# Mutations at the Interface Between an Antibody Fv and a Glyoxalase-Family Protein

The target is a glyoxalase/bleomycin resistance protein/dioxygenase from Pseudomonadota; the sequence may be one domain of a longer protein. The binder is an antibody Fv, with heavy-chain residues marked H: and light-chain residues L:. Target residues carry no prefix, and numbering is sequential along each chain. Every structure here is computed, and wherever this chapter speaks of an effect on binding, it reports a calculation and not a measurement.

Target sequence: MKYSVSIDVPDLAKGIAFYTDVFGVQEVARPIDVYAVLRGSGGQAFGIIQKPEGSEPAPETDDRRHYTRHWTPVHMDIEVDDFDATLDRLTAAGGTVEQVFDMENRPKTAFCADPFGNGFCLMETRD

Starting binder sequence: VH: EVQLLESGGGLVQPGGSLRLSCAASGFTFSNYLTSWVRQAPGKGLEWVSAIFHDGIHKYYADSVKGRFTISRDNSKNTLYLQMNSLRAEDTAVYYCAKGHLLLADYNFWGQGTLVTVSS VL: DIQMTQSPSSLSASVGDRVTITCRASQSINDALNWYQQKPGKAPKLLIYAASNLQSGVPSRFSGSGSGTDFTLTISSLQPEDFATYYCQQYYRVPFTFGQGTKVEIK

The site combines strands (V5 and S6, Q26 to A29, Y35, V37, R39, A45 to G47, I49) with loops (K2 to S4, R30 to V34, K51). Much of it is hydrophobic, with positive charge at K2, R30, R39 and K51. In the starting model, H:F52 in CDR-H2 covers I32, V34, Y35 and I49, while H:L102 and H:L103 in CDR-H3 lie against Y35. On the light chain, L:D31 forms a salt bridge with R39, and CDR-L3 runs along V28 to I32, partly through backbone hydrogen bonds.

Each design below applies one or more mutations to the baseline, the best design so far.

## 1. L:F96V

The computed annotation for L:F96V, in CDR-L3, is strongly affinity-reducing, so the baseline stays. In the baseline, the phenylalanine packs against P31. With valine, the model no longer places the binder confidently, so no replacement contact can be read. A plausible reason is that valine lacks the aromatic ring and the size to cover the proline.

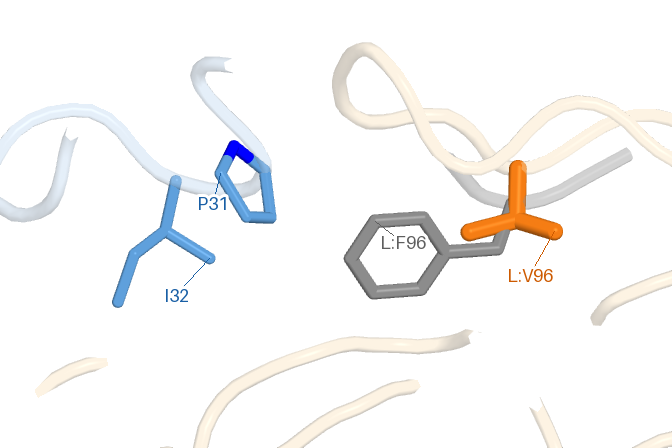
L:F96V beside P31 and I32, with the old side chain gray, the new one orange and the target's residues blue. These views use one predicted model apiece and draw its polar contacts as dashes; the text counts only contacts that most of the models share.

## 2. H:Y106R

For the H:Y106R variant, in CDR-H3, the interface is predicted to bind far better, and this design becomes the baseline. Y106 has no steady contact with the target, and R106 only grazes K2. The larger change is among its neighbours: H:L101 now packs on P31, I32 and Y35, while H:L102 gives up Y35 and I49 and H:L103 gives up Y35. Because arginine and K2 are both positive, their contact is an unlikely source of the gain. The rearranged loop may matter more, though the contacts do not settle it.

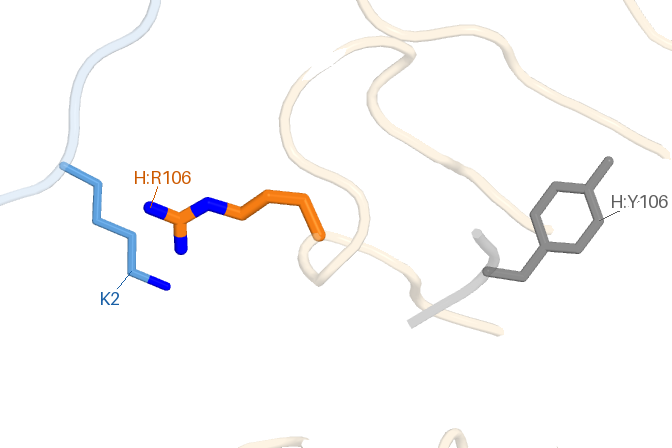
H:Y106R near K2, with the old binder laid onto the new pose.

## 3. H:F52L

On this prediction, H:F52L in CDR-H2 would make binding about as strong as before, and the baseline is kept. F52 spreads over I32, V34, Y35 and I49, whereas L52 keeps only I32. Elsewhere, H:L102 picks up V37. Leucine is smaller but still hydrophobic, which may be enough here.

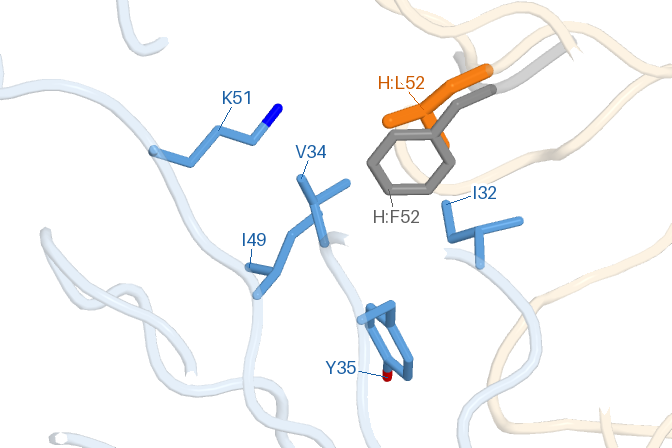
H:F52L among I32, V34, Y35, I49 and K51.

## 4. H:L103M, H:D105N and L:Y91W

Computed scoring of H:L103M, H:D105N and L:Y91W together places the design above the baseline, which it replaces. In CDR-H3, L103 rests on S4, while M103 reaches K2, Y3 and S4. D105 forms a salt bridge with K2 that N105 reduces to a marginal contact. In CDR-L3, Y91 makes slight contact with A29 and P31, and W91 packs firmly on A29. The longer methionine and larger tryptophan may outweigh the lost charge pair, but the mutations are not separated, so none can be credited.

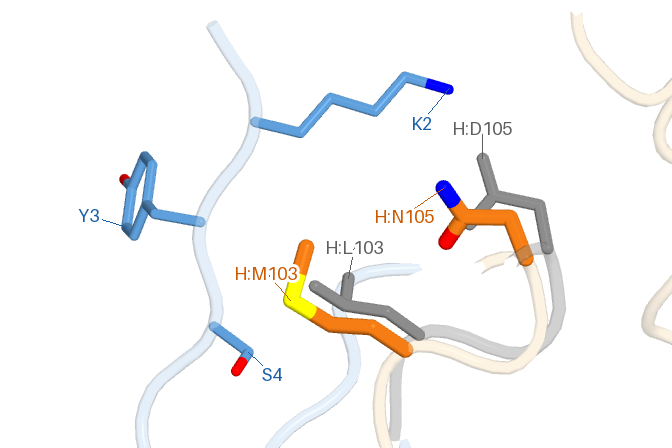
H:L103M and H:D105N near K2, Y3 and S4.

## 5. L:R93T

With L:R93T, in CDR-L3, the binder's predicted hold on the target is essentially unchanged, and the baseline stands. R93 lies lightly against R30 and P31. T93 instead makes a side-chain hydrogen bond to the backbone of R30. The shorter polar residue may simply exchange one modest interaction for another, and it removes a positive charge from beside R30.

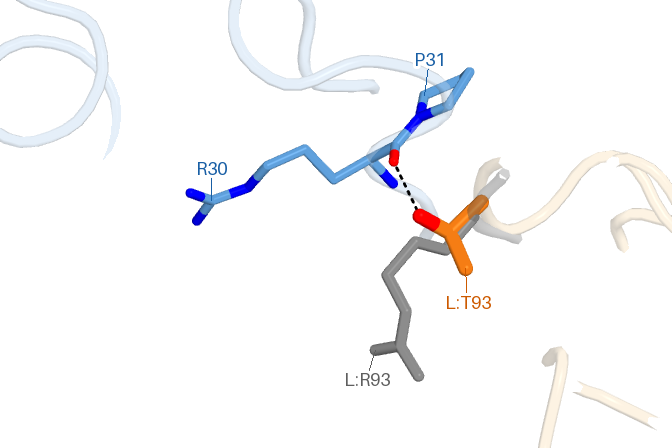
L:R93T beside R30 and P31.

## 6. L:F96W

The L:F96W variant's grip on the target is predicted to be about as tight as before, so the baseline does not change. F96 packs on P31. W96 keeps that contact, adds I32 and makes a side-chain hydrogen bond to the backbone of P31. Tryptophan preserves the aromatic surface that valine lacks, which may be why it is tolerated, yet the added contacts bring no clear predicted gain.

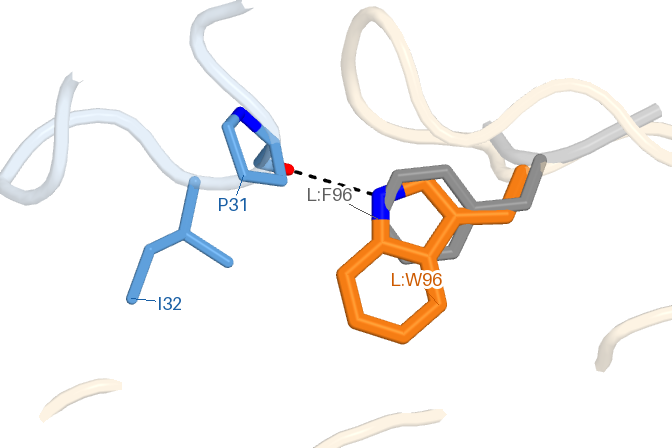
L:F96W beside P31 and I32.

## 7. L:V94T

The computed annotation for L:V94T, in CDR-L3, is close to affinity-neutral, and the baseline remains. V94 meets P31 through a hydrogen bond between the two backbones, and T94 makes the same one. Since the side chain is not part of that bond, changing it may matter little.

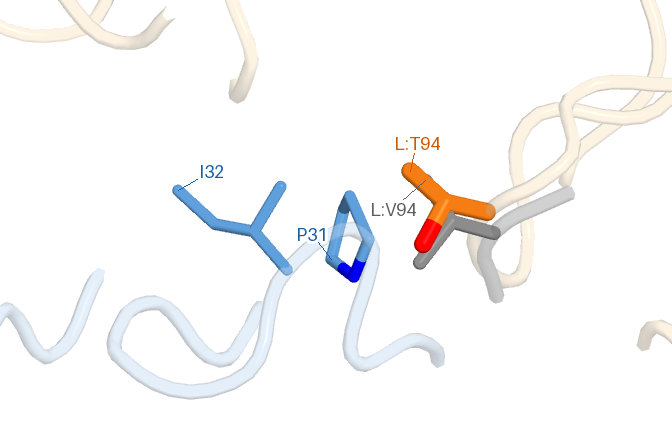
L:V94T beside P31 and I32.

## 8. L:N30S

For the L:N30S variant, in CDR-L1, the interface is predicted to bind much as before; the baseline is retained. The side chain of N30 hydrogen-bonds to the backbone of V28 and also packs on that residue. S30 keeps the packing but loses the bond, which suggests that the bond contributes little.

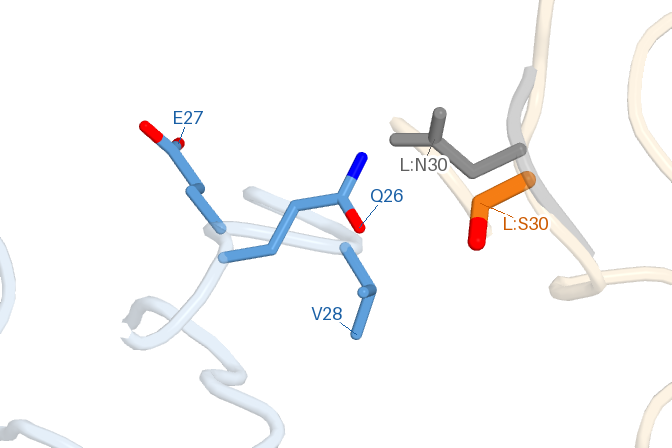
L:N30S near Q26, E27 and V28.

## 9. H:H57M, H:Y59I and L:F96Y

On this prediction, H:H57M, H:Y59I and L:F96Y together would make binding far weaker, so the baseline is not replaced. In CDR-H2, H57 packs on V34, while Y59 packs on I32 and hydrogen-bonds to D33. In CDR-L3, F96 packs on P31. The variant has no reliably modelled pose, so its contacts cannot be compared. Isoleucine cannot supply a side-chain hydrogen bond to D33, which may contribute, but the three mutations cannot be told apart.

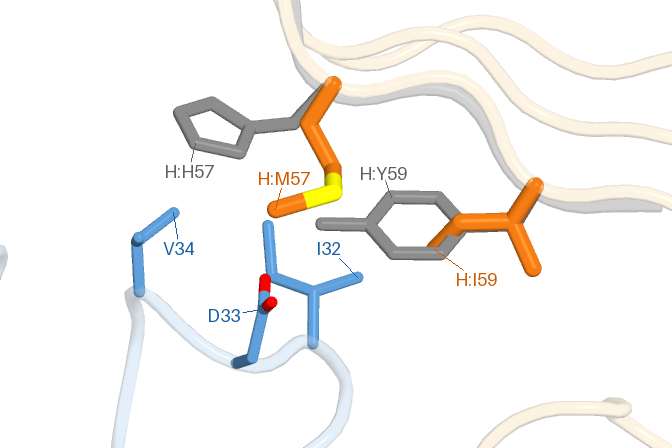
H:Y59I and H:H57M near I32, D33 and V34, with the variant laid onto the baseline's pose.

## 10. L:Y92F

Computed scoring of L:Y92F, in CDR-L3, places it roughly level with the baseline, which carries forward. Y92 packs on V28 and A29 and shares a backbone-to-backbone hydrogen bond with R30. F92 does all of this too. The two side chains differ only by a hydroxyl, which seems to do little here.

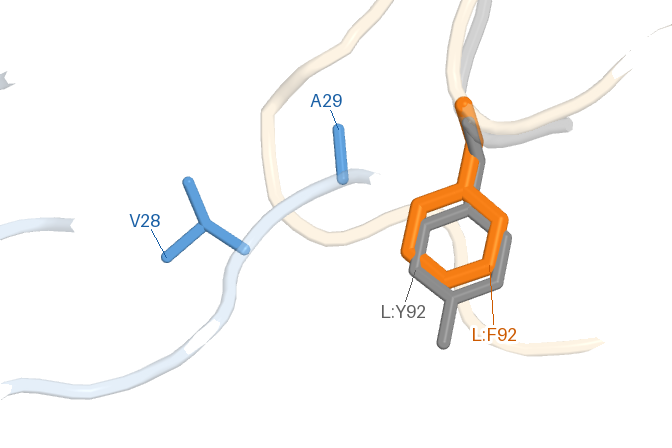
L:Y92F against V28 and A29.

## 11. H:H57N

With H:H57N, in CDR-H2, the predicted hold on the target barely differs, and the baseline is unchanged. H57 packs on V34, and so does N57. A smaller polar side chain appears to be adequate at this position.

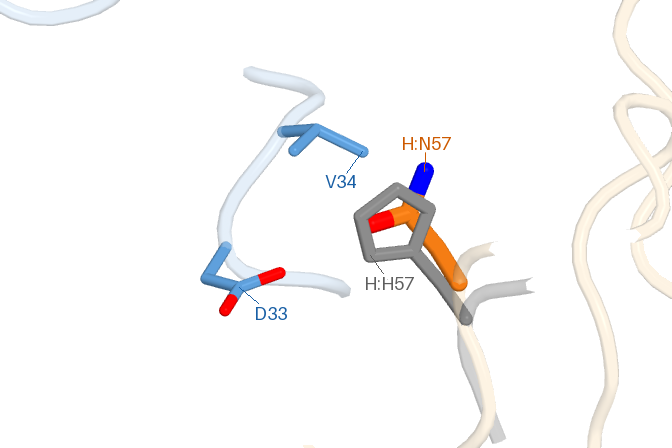
H:H57N near D33 and V34.

## 12. L:N30F

The L:N30F variant's grip is predicted to be about as tight as before, leaving the baseline in place. N30 hydrogen-bonds to the backbone of V28 and packs on it. F30 cannot form that side-chain bond, but it packs on both Q26 and V28. The broader aromatic surface may offset the lost bond.

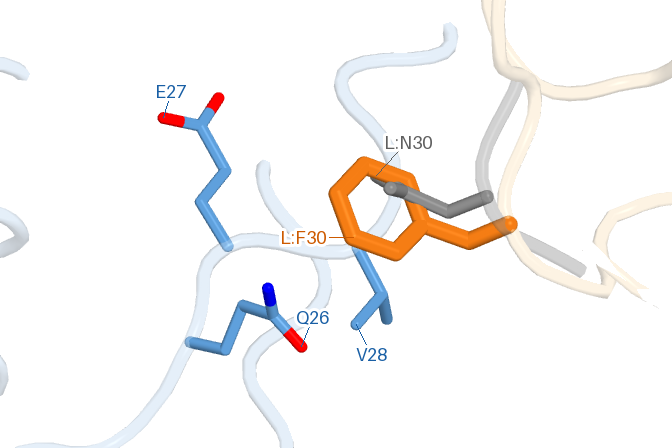
L:N30F near Q26, E27 and V28.

## 13. H:H53G

The computed annotation for H:H53G, in CDR-H2, is nearly affinity-neutral, and the baseline holds. H53 hydrogen-bonds to K51, whereas G53, having no side chain to offer, makes no steady contact. The bond to K51 therefore seems to add little.

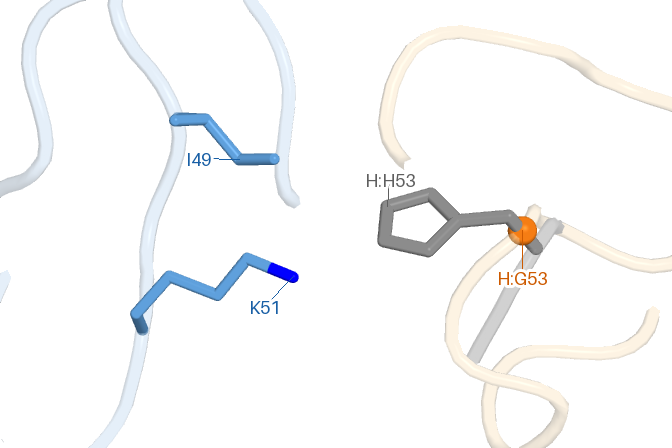
H:H53G near I49 and K51.

## 14. H:N31L, H:L102E and L:F96Y

For the variant combining H:N31L, H:L102E and L:F96Y, the interface is predicted to bind worse, and the baseline stays. In CDR-H1, N31 lightly touches S6, Y35 and I49, and L31 has no steady contact. In CDR-H3, L102 packs on S4, Y35, V37, A45 and F46, while E102 keeps Y35 and turns to S6, which it also hydrogen-bonds. In CDR-L3, Y96 still packs on P31 and adds a side-chain hydrogen bond to its backbone. Elsewhere, H:L33 loses I32, H:M103 loses S4, and H:R106 sits close to the like-charged K2, though L:W91 gains P31. Placing a charged glutamate at a hydrophobic patch is a likely cost, but the combination does not prove it.

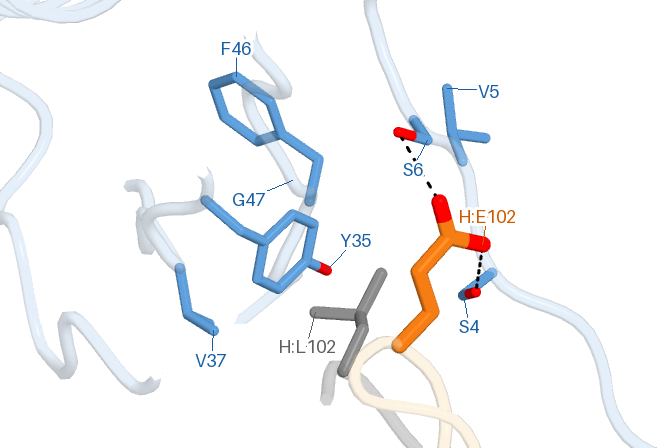
H:L102E among S4, V5, S6, Y35, V37, F46 and G47.

## 15. H:S30R, L:V94T and L:F96W

On this prediction, H:S30R, L:V94T and L:F96W together would leave binding about as strong as it was, and the baseline is kept. In CDR-H1, neither S30 nor R30 steadily touches the target. In CDR-L3, T94 retains the backbone-to-backbone hydrogen bond with P31, while W96 packs on P31 and I32 and hydrogen-bonds to the backbone of P31. L:W91 also gains P31. The main contacts survive, which fits the small predicted effect.

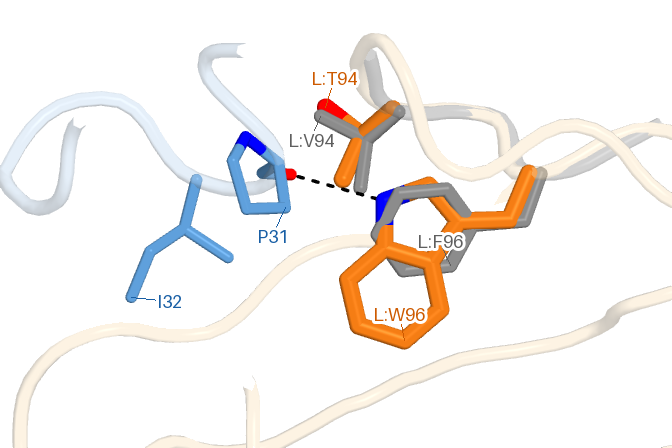
L:F96W and L:V94T beside P31 and I32.

## The Final Design and What the Target Favors

The best design overall is the one from section 4, carrying H:L103M, H:D105N, H:Y106R and L:Y91W. It is predicted to bind far better than the starting binder, with a moderately confident interface.

Final binder sequence: VH: EVQLLESGGGLVQPGGSLRLSCAASGFTFSNYLTSWVRQAPGKGLEWVSAIFHDGIHKYYADSVKGRFTISRDNSKNTLYLQMNSLRAEDTAVYYCAKGHLLMANRNFWGQGTLVTVSS VL: DIQMTQSPSSLSASVGDRVTITCRASQSINDALNWYQQKPGKAPKLLIYAASNLQSGVPSRFSGSGSGTDFTLTISSLQPEDFATYYCQQWYRVPFTFGQGTKVEIK

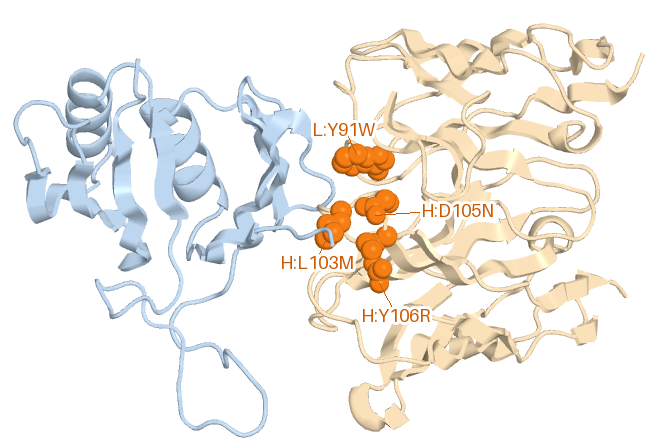
The whole final complex, with the target pale blue, the binder pale orange and the side chains that differ from the start as orange spheres.

The predictions favor a binder that covers the hydrophobic surface from P31 to V37 and on to F46. At L:96 they favor a large aromatic: phenylalanine and tryptophan serve about equally, valine fares far worse, and tyrosine appears only in losing combinations that do not isolate it. At H:102 a hydrophobic residue looks preferable and a buried acid is best avoided, though that warning comes from a combined design. H:52 accepts either phenylalanine or leucine.

In CDR-H3, arginine at H:106 is strongly favored, for reasons the contacts leave open. Methionine at H:103, asparagine at H:105 and tryptophan at L:91 are favored only as a set.

Other positions are more forgiving. L:30, L:92, L:93, L:94, H:53 and H:57 each tolerate at least one replacement, so a single polar contact there is not worth protecting at any price. At L:92 and L:94, the backbone hydrogen bonds to R30 and P31 persist through the changes tried. Caution still suits H:59, where tyrosine meets I32 and D33: its only replacement came within a design predicted to be far weaker.